# Notebook: a three-helix minibinder on the loop face of a DUF1349 domain

An exposed phenylalanine is the landmark of this site. It sits on a target loop directly after two glutamates, so a greasy ring and two negative charges lie side by side. The target is a DUF1349 domain-containing protein from Pseudomonadota, and the binder is a 76-residue minibinder.

Nothing here was measured at the bench: the structures were computed, and each replacement was called better or worse by how a structure prediction model scored the interface.

Target sequence: MPTEFDLSSLTINGGANGSAQISDSRIELSAGPDTDWFHHPAEEFRKANVISVARTIEIPAFSVIARVSVGFKSSYDAGAIFLKCDDENWAKIAFELSGAGKPTIVSVVTRGISDDSDGPVWLGESVWLRLSCDGETIAFHFSEDGKFWNFQRWFSLPGLAKRPLTIGFGAQSPTGDGCVASFEGIELRPGQITNLRDGS

Starting binder sequence: KILSSNPDADLTPEDRETLTPEELERRRKAKRQILAIFKKMPSNKQYKFYDAARAAKGQGKSYEQILEIAKAIAAQ

Computed backbone of the complex, before any changes:
Amino acid sequence: MPTEFDLSSLTINGGANGSAQISDSRIELSAGPDTDWFHHPAEEFRKANVISVARTIEIPAFSVIARVSVGFKSSYDAGAIFLKCDDENWAKIAFELSGAGKPTIVSVVTRGISDDSDGPVWLGESVWLRLSCDGETIAFHFSEDGKFWNFQRWFSLPGLAKRPLTIGFGAQSPTGDGCVASFEGIELRPGQITNLRDGS
Amino acid sequence: KILSSNPDADLTPEDRETLTPEELERRRKAKRQILAIFKKMPSNKQYKFYDAARAAKGQGKSYEQILEIAKAIAAQ
Repeated sequence: MPTEFDLSSLTINGGANGSAQISDSRIELSAGPDTDWFHHPAEEFRKANVISVARTIEIPAFSVIARVSVGFKSSYDAGAIFLKCDDENWAKIAFELSGAGKPTIVSVVTRGISDDSDGPVWLGESVWLRLSCDGETIAFHFSEDGKFWNFQRWFSLPGLAKRPLTIGFGAQSPTGDGCVASFEGIELRPGQITNLRDGS
Repeated sequence: KILSSNPDADLTPEDRETLTPEELERRRKAKRQILAIFKKMPSNKQYKFYDAARAAKGQGKSYEQILEIAKAIAAQ
């Protein structure tokens, strides 16, 4: 049985670099210019100045789900679901305008440095994204309808077994003048996904 | 490593054998200045600079030449 995400418990971070509008069922993040979250894989070049809303989570297994849409204007504008163990260990799945100018499902896994991966091009106006944790691993999925879940990525992070963890939503406009990301149909489901690869 | 607080982080064994002390110091000075300019750039210029700098390094450009790229982009 899905549980609604209590949005009133979310804390806004990065408000100098964007804004957040939170209602009973919807999050709207306005990313400011020059905002990004990544740790360059080879250089001393990091950004962590994005607008985000987040909470802590104590349960060992869960899924965070949202239907994400982004008013894309410039390359790398994005809206994302994220999990953070600490400042050095975090991951996000995003709906992002790629450097090739195509809306794309992108993921980033950071263990000190970021491991970026472009997934499929996504031509719909919105996409369902899911971030799942089974207590020891993290999986990313995406969906057209929020019912059939396409597997994208499976990994872990140092510190993932500890509690509390941080989960949330973020938006960025790394090369542009800002963008708006919207998150709807937001759910927090306790428990693990039994089969990561069969659409469930 | 173009953007390192240790300007010697990317010296190769060949560099250590062939660069004079004067060349090493000019290289170090250029790299320190690049990093200082880079840290003050807005993100869009930082991405633009890194792309140009990576290409220039692949073409064999010196860090003094890459410093001039940093100055030009910062001034845009």

The phenylalanine is the target's F45, and the glutamates are E43 and E44. Nearby lie the target's D34, D36, F38, H40 and K47, and a second loop running from P174 to D177. In the starting model, the binder's N-terminal loop ran along the glutamates, while its helix 3 covered F45 and reached the aspartates. Each candidate was built on the best design so far, and its replacements were kept only if it moved ahead.

## Helix 3 over the aromatic patch

The first candidate carried Y47H and Y50E, both on the binder's helix 3. It came out far behind in the prediction, and the starting design stood. Y47 had hydrogen-bonded to the target's D36 and packed on F38, F45, P174 and T175; Y50 had packed on H40 and E43 and hydrogen-bonded to E43. The new pose was too uncertain to read. One likely problem is that E50 set a negative charge near the target's E43, though the pair was not separated.

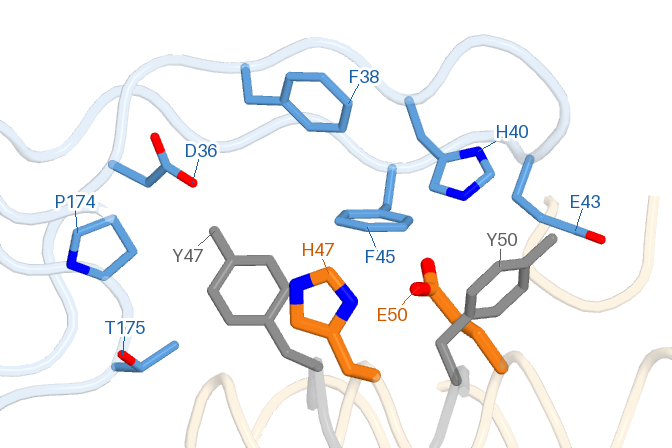
Close-up of Y47H and Y50E with the target's D36, F38, H40, E43, F45, P174 and T175; the old side chains are gray, the new ones orange and the target's residues blue. Dashes in these pictures mark polar contacts in a single prediction; the text counts only contacts that most of the models share.

Next came P42E with S43A, where a binder loop enters helix 3. This pair was disfavored by the calculation, by a plain margin, and was dropped. P42 had only grazed the target's D34, but S43 had hydrogen-bonded to D34's backbone and to K47. Alanine has no polar side chain group to replace those bonds, which may account for part of the loss. The model offered no reliable placement to check this.

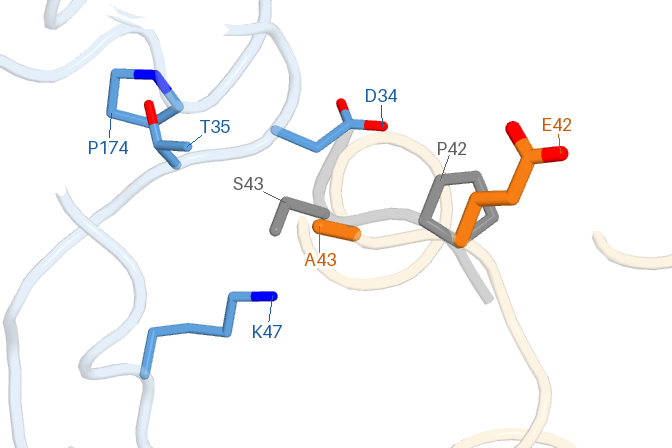
Close-up of P42E and S43A with the target's D34, T35, K47 and P174.

## The N-terminal loop along the glutamates

L3H was tested alone, in the binder's N-terminal loop. It fell far behind in the prediction and was not kept. L3 had packed on the target's E43 and F45 while its backbone hydrogen-bonded to E43 and E44. Histidine is more polar than leucine and probably suited the packing less well, but the interface was no longer modelled with confidence.

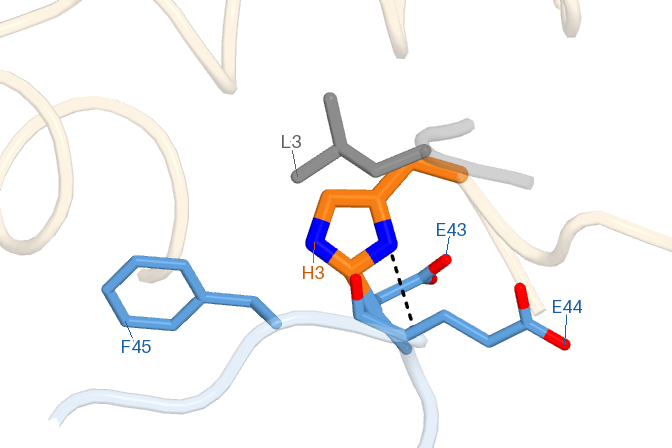
Close-up of L3H with the target's E43, E44 and F45.

The following candidate joined I2M, in the same loop, to P42F. The calculation disfavored it strongly, so the best design so far was unchanged. I2 had met the target's E43 through a backbone hydrogen bond, and P42 had made only slight contact with D34. These modest contacts do not explain so large a drop, and no dependable new pose was available.

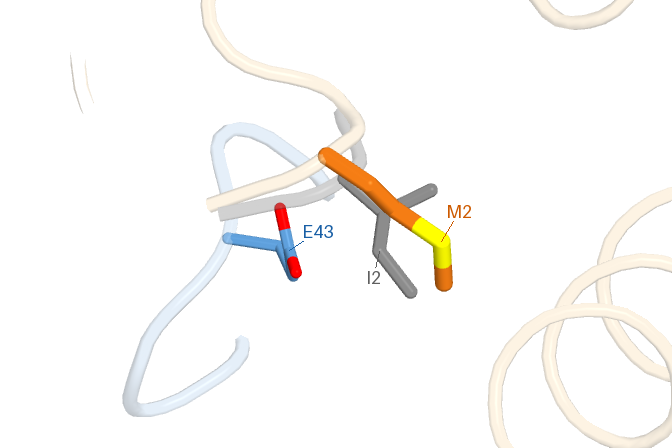
Close-up of I2M with the target's E43.

## Loop and helices changed together

Four replacements came together next: L3Q, F38G, P42I and Y47F. The candidate landed far behind in the prediction and was set aside. Binder residues L3, F38 and Y47 had all packed on the target's F45. Glycine removed one ring outright, and phenylalanine at 47 lacked the hydroxyl of the tyrosine that had bonded to D36. Either change could have hurt, but the bundle cannot say which did, and its pose was unclear.

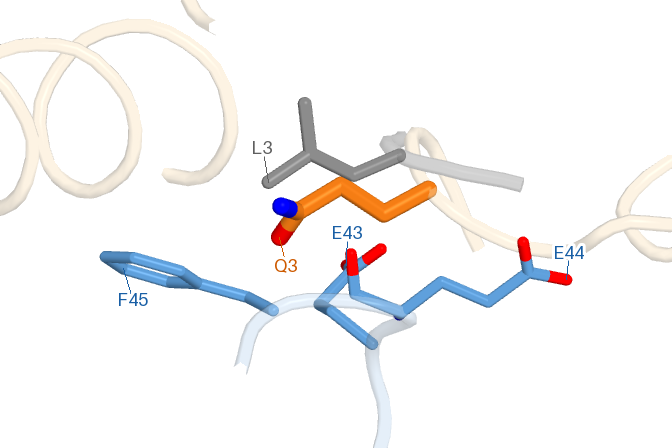
Close-up of L3Q, with the variant laid onto the earlier design's pose, and the target's E43, E44 and F45.

Another group of four held K1H, L3P, S43H and Y47L. It too was heavily disfavored by the calculation, and none of it was carried forward. K1 had only brushed the target's A42 and E43; the other three positions had held firmer contacts. Leucine at 47 offered neither an aromatic ring nor a polar group for the patch around F45 and D36, a plausible weakness. No trustworthy arrangement emerged, and no single replacement can be blamed.

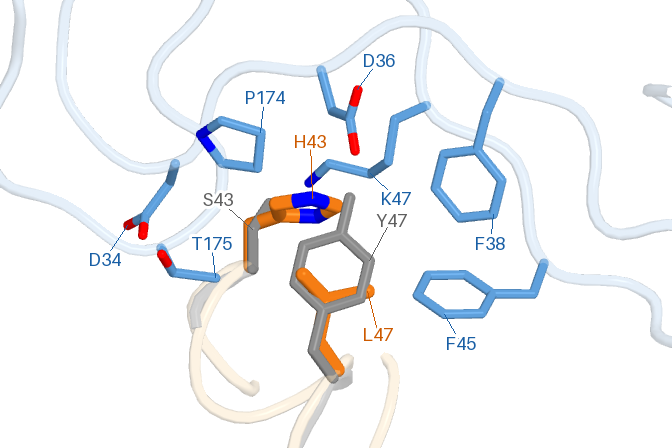
Close-up of S43H and Y47L, with the variant laid onto the earlier design's pose, and the target's D34, D36, F38, F45, K47, P174 and T175.

K1G, A36R, Y47R and Y50L made up the next candidate. It came out behind in the prediction, plainly but not drastically, and the starting design still led. A36, on helix 2, had no steady contact with the target. At 47, arginine could in principle attract D36, but it gave up the aromatic ring that had lain against F38 and F45. That exchange may have been a poor one, although the uncertain pose leaves the cause open.

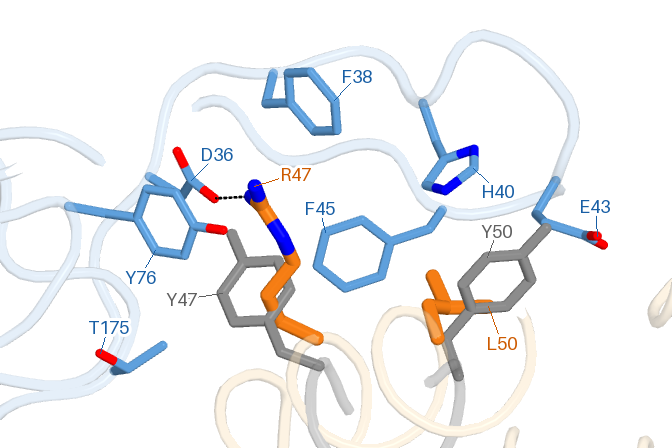
Close-up of Y47R and Y50L with the target's D36, F38, H40, E43, F45, Y76 and T175.

K1R, L3I, S43N and Y50M were then combined. This candidate was favored by the calculation, by a plain margin, and became the best design so far. R1 gained a hydrogen bond to the backbone of the target's A42 and packed on A42 and E43. I3 kept the backbone bonds to E43 and E44 but lost packing on F45. N43 still reached D34 and K47 and added a bond to P174's backbone, while M50 traded Y50's hydrogen bond for packing on F45. The extra polar reach of asparagine may have helped, but credit belongs to the group.

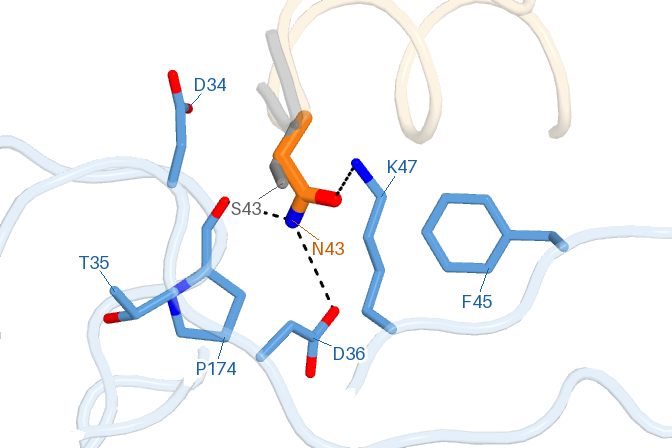
Close-up of S43N with the target's D34, T35, D36, F45, K47 and P174.

## Position 3 and the patch again

I3N changed a single loop residue of the new best design. It finished far behind in the prediction, and I3 stayed. I3 had packed on the target's E43, with backbone hydrogen bonds to E43 and E44. Asparagine is polar and less bulky than isoleucine, so weaker packing is a reasonable guess. The computed pose was not firm enough to confirm it.

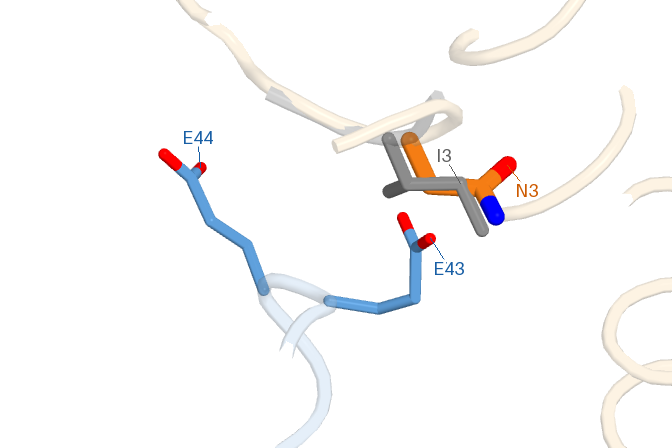
Close-up of I3N with the target's E43 and E44.

S5R, in the N-terminal loop, was paired with Y47W on helix 3. The pair came out ahead in the prediction, again plainly, and both replacements were carried forward. R5 kept the backbone bond to the target's E44 and added a salt bridge to it, an attraction of opposite charges. W47 kept the hydrogen bond to D36 and packed on F38, H40 and F45. The binder's N43 also came to rest against F45. Either replacement, or both, could have brought the gain.

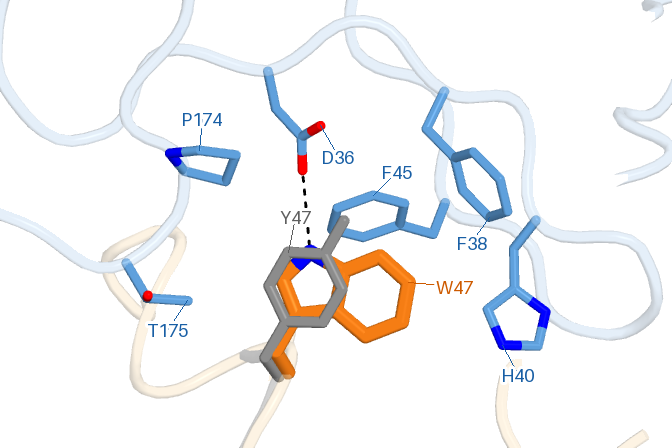
Close-up of Y47W with the target's D36, F38, H40, F45, P174 and T175.

## Position 43 beside the aspartates

N43W and M50H were tried together on helix 3. The calculation disfavored them by a wide margin, so N43 and M50 remained. W43 packed on more target residues than N43 had, including F38, R46 and P174, but lost the hydrogen bonds to K47 and to P174's backbone. H50 gained a bond to H40 and lost packing on E43. The binder's Q46 and W47 also lost their bonds to K47 and D36. Bulk at 43 may have disturbed this polar network, though M50H could have contributed.

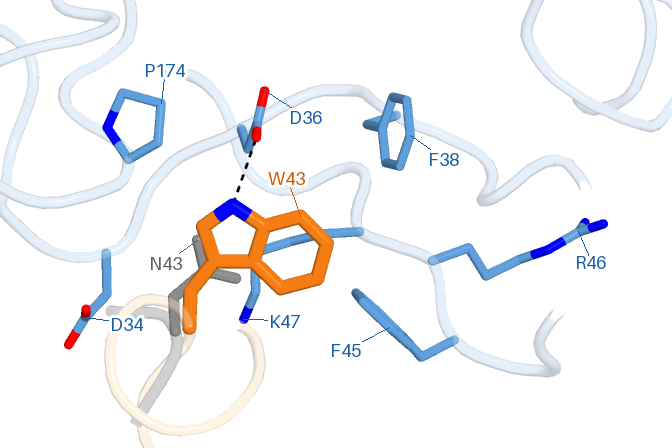
Close-up of N43W with the target's D34, D36, F38, F45, R46, K47 and P174.

N43Q tested the same position alone. It was far behind in the prediction, and N43 was retained. Q43 still hydrogen-bonded to the target's D36 and K47, but no longer to P174's backbone, and the bonds from Q46 to K47 and from W47 to D36 were missing again. Glutamine carries the same polar group on a longer side chain, so length is the probable culprit. The lost contacts seem modest for so large a fall.

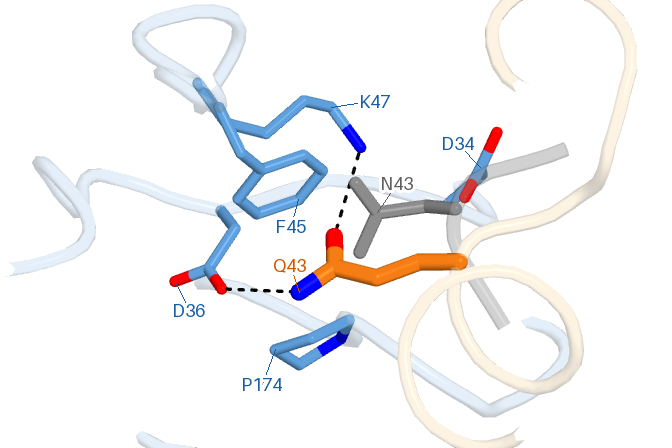
Close-up of N43Q with the target's D34, D36, F45, K47 and P174.

## Position 44 beside the second loop

N44R replaced the neighboring residue on helix 3, again alone. It moved far ahead in the prediction and became the best design so far. N44 had merely packed on the target's T175. R44 formed salt bridges with D34 and D177, bonded to G176's backbone, and packed on D34, T175 and G176. A positive side chain between two aspartates is a natural fit, and here the gain belongs to one replacement.

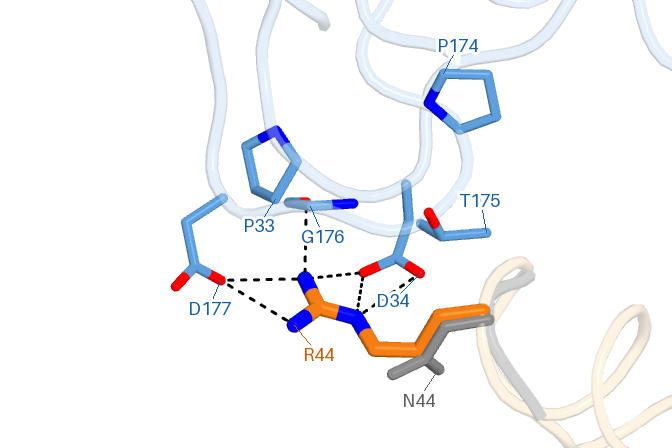
Close-up of N44R with the target's P33, D34, P174, T175, G176 and D177.

## Loop and helix 3 once more

I3W put a large aromatic residue in the N-terminal loop. The prediction placed it far behind, and I3 was kept. W3 still packed on the target's E43, but its backbone bonds to E43 and E44 were gone. Binder residues S4 and R5 each lost a hydrogen bond to E44, and the binder's F38 lost its packing on F45. Tryptophan was probably too big for the loop to keep its course.

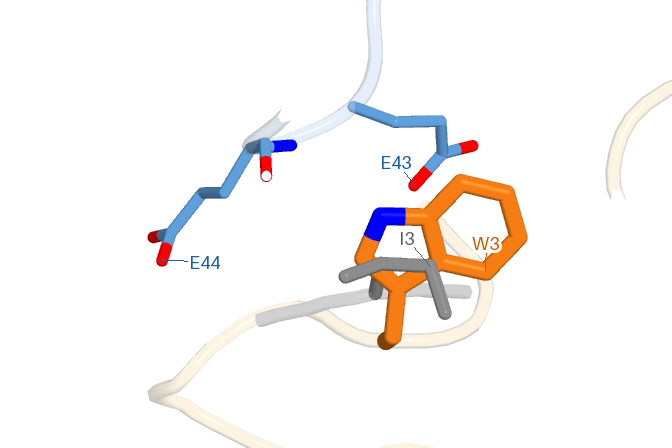
Close-up of I3W with the target's E43 and E44.

I2F and N43A formed the last candidate. It was strongly disfavored by the calculation and was not adopted. F2 kept its backbone bond to the target's E43 and even added packing there. A43 kept only packing on D34, losing every hydrogen bond N43 had made to D34, D36, K47 and P174. The missing polar group is the likelier cause, but the two replacements were not tested apart.

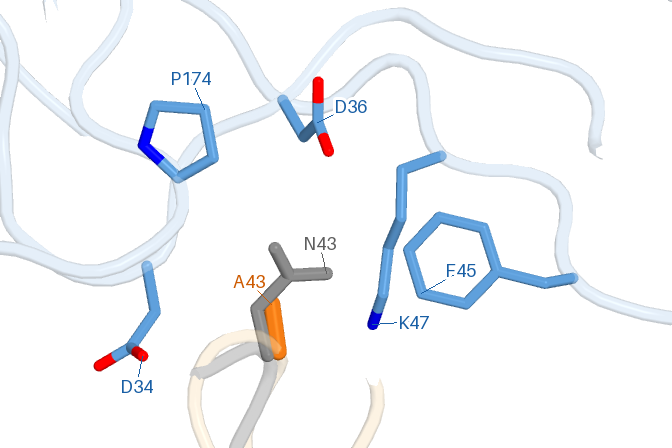
Close-up of N43A with the target's D34, D36, F45, K47 and P174.

## The finished interface

The overall best was the candidate that introduced N44R, predicted to be far better than the starting design. It differed from the start by K1R, L3I, S5R, S43N, N44R, Y47W and Y50M.

Final binder sequence: RIISRNPDADLTPEDRETLTPEELERRRKAKRQILAIFKKMPNRKQWKFMDAARAAKGQGKSYEQILEIAKAIAAQ

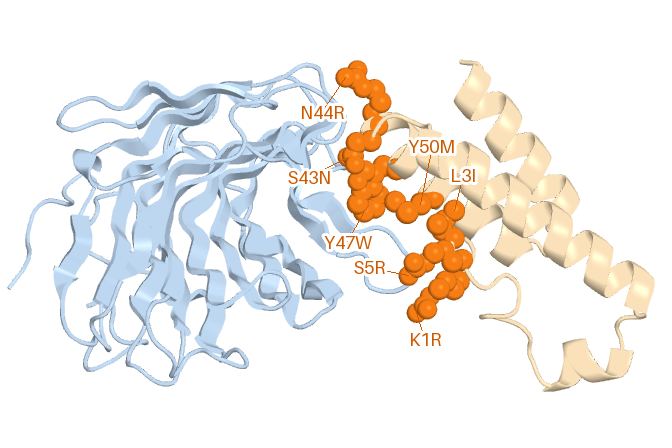
The whole final complex, with the target pale blue, the binder pale orange and the side chains that differ from the start shown as orange spheres.

## What this target wants from a binder

The predictions favor a binder that answers the target's acidic loops with positive charge and covers F45 with a ring. The clearest lesson is at position 44, where arginine alone brought a large gain beside D34 and D177. Arginines at 1 and 5 fit the same picture near A42 and E44, but each arrived in a group.

Position 3 favors a mid-sized aliphatic residue. Histidine, asparagine and tryptophan each failed there alone, and isoleucine served in the best design. Position 43 favors asparagine: glutamine failed alone, while alanine, histidine and tryptophan failed only in company. Polarity by itself is not enough there; size matters too.

Position 47 appears to want an aromatic side chain that can also hydrogen-bond to D36. Tyrosine and tryptophan met that need, while histidine, phenylalanine, leucine and arginine all sat in losing groups. At position 50, methionine belonged to a winning group, and glutamate, leucine and histidine to losing ones, so the preference is tentative. Replacements at 2 and 42 never came out ahead, but always had partners.

What to avoid, on this evidence, is bulk or added polarity at 3, a longer side chain at 43, and, more cautiously, negative charge facing the glutamates. Whether any of these designs truly binds remains unknown.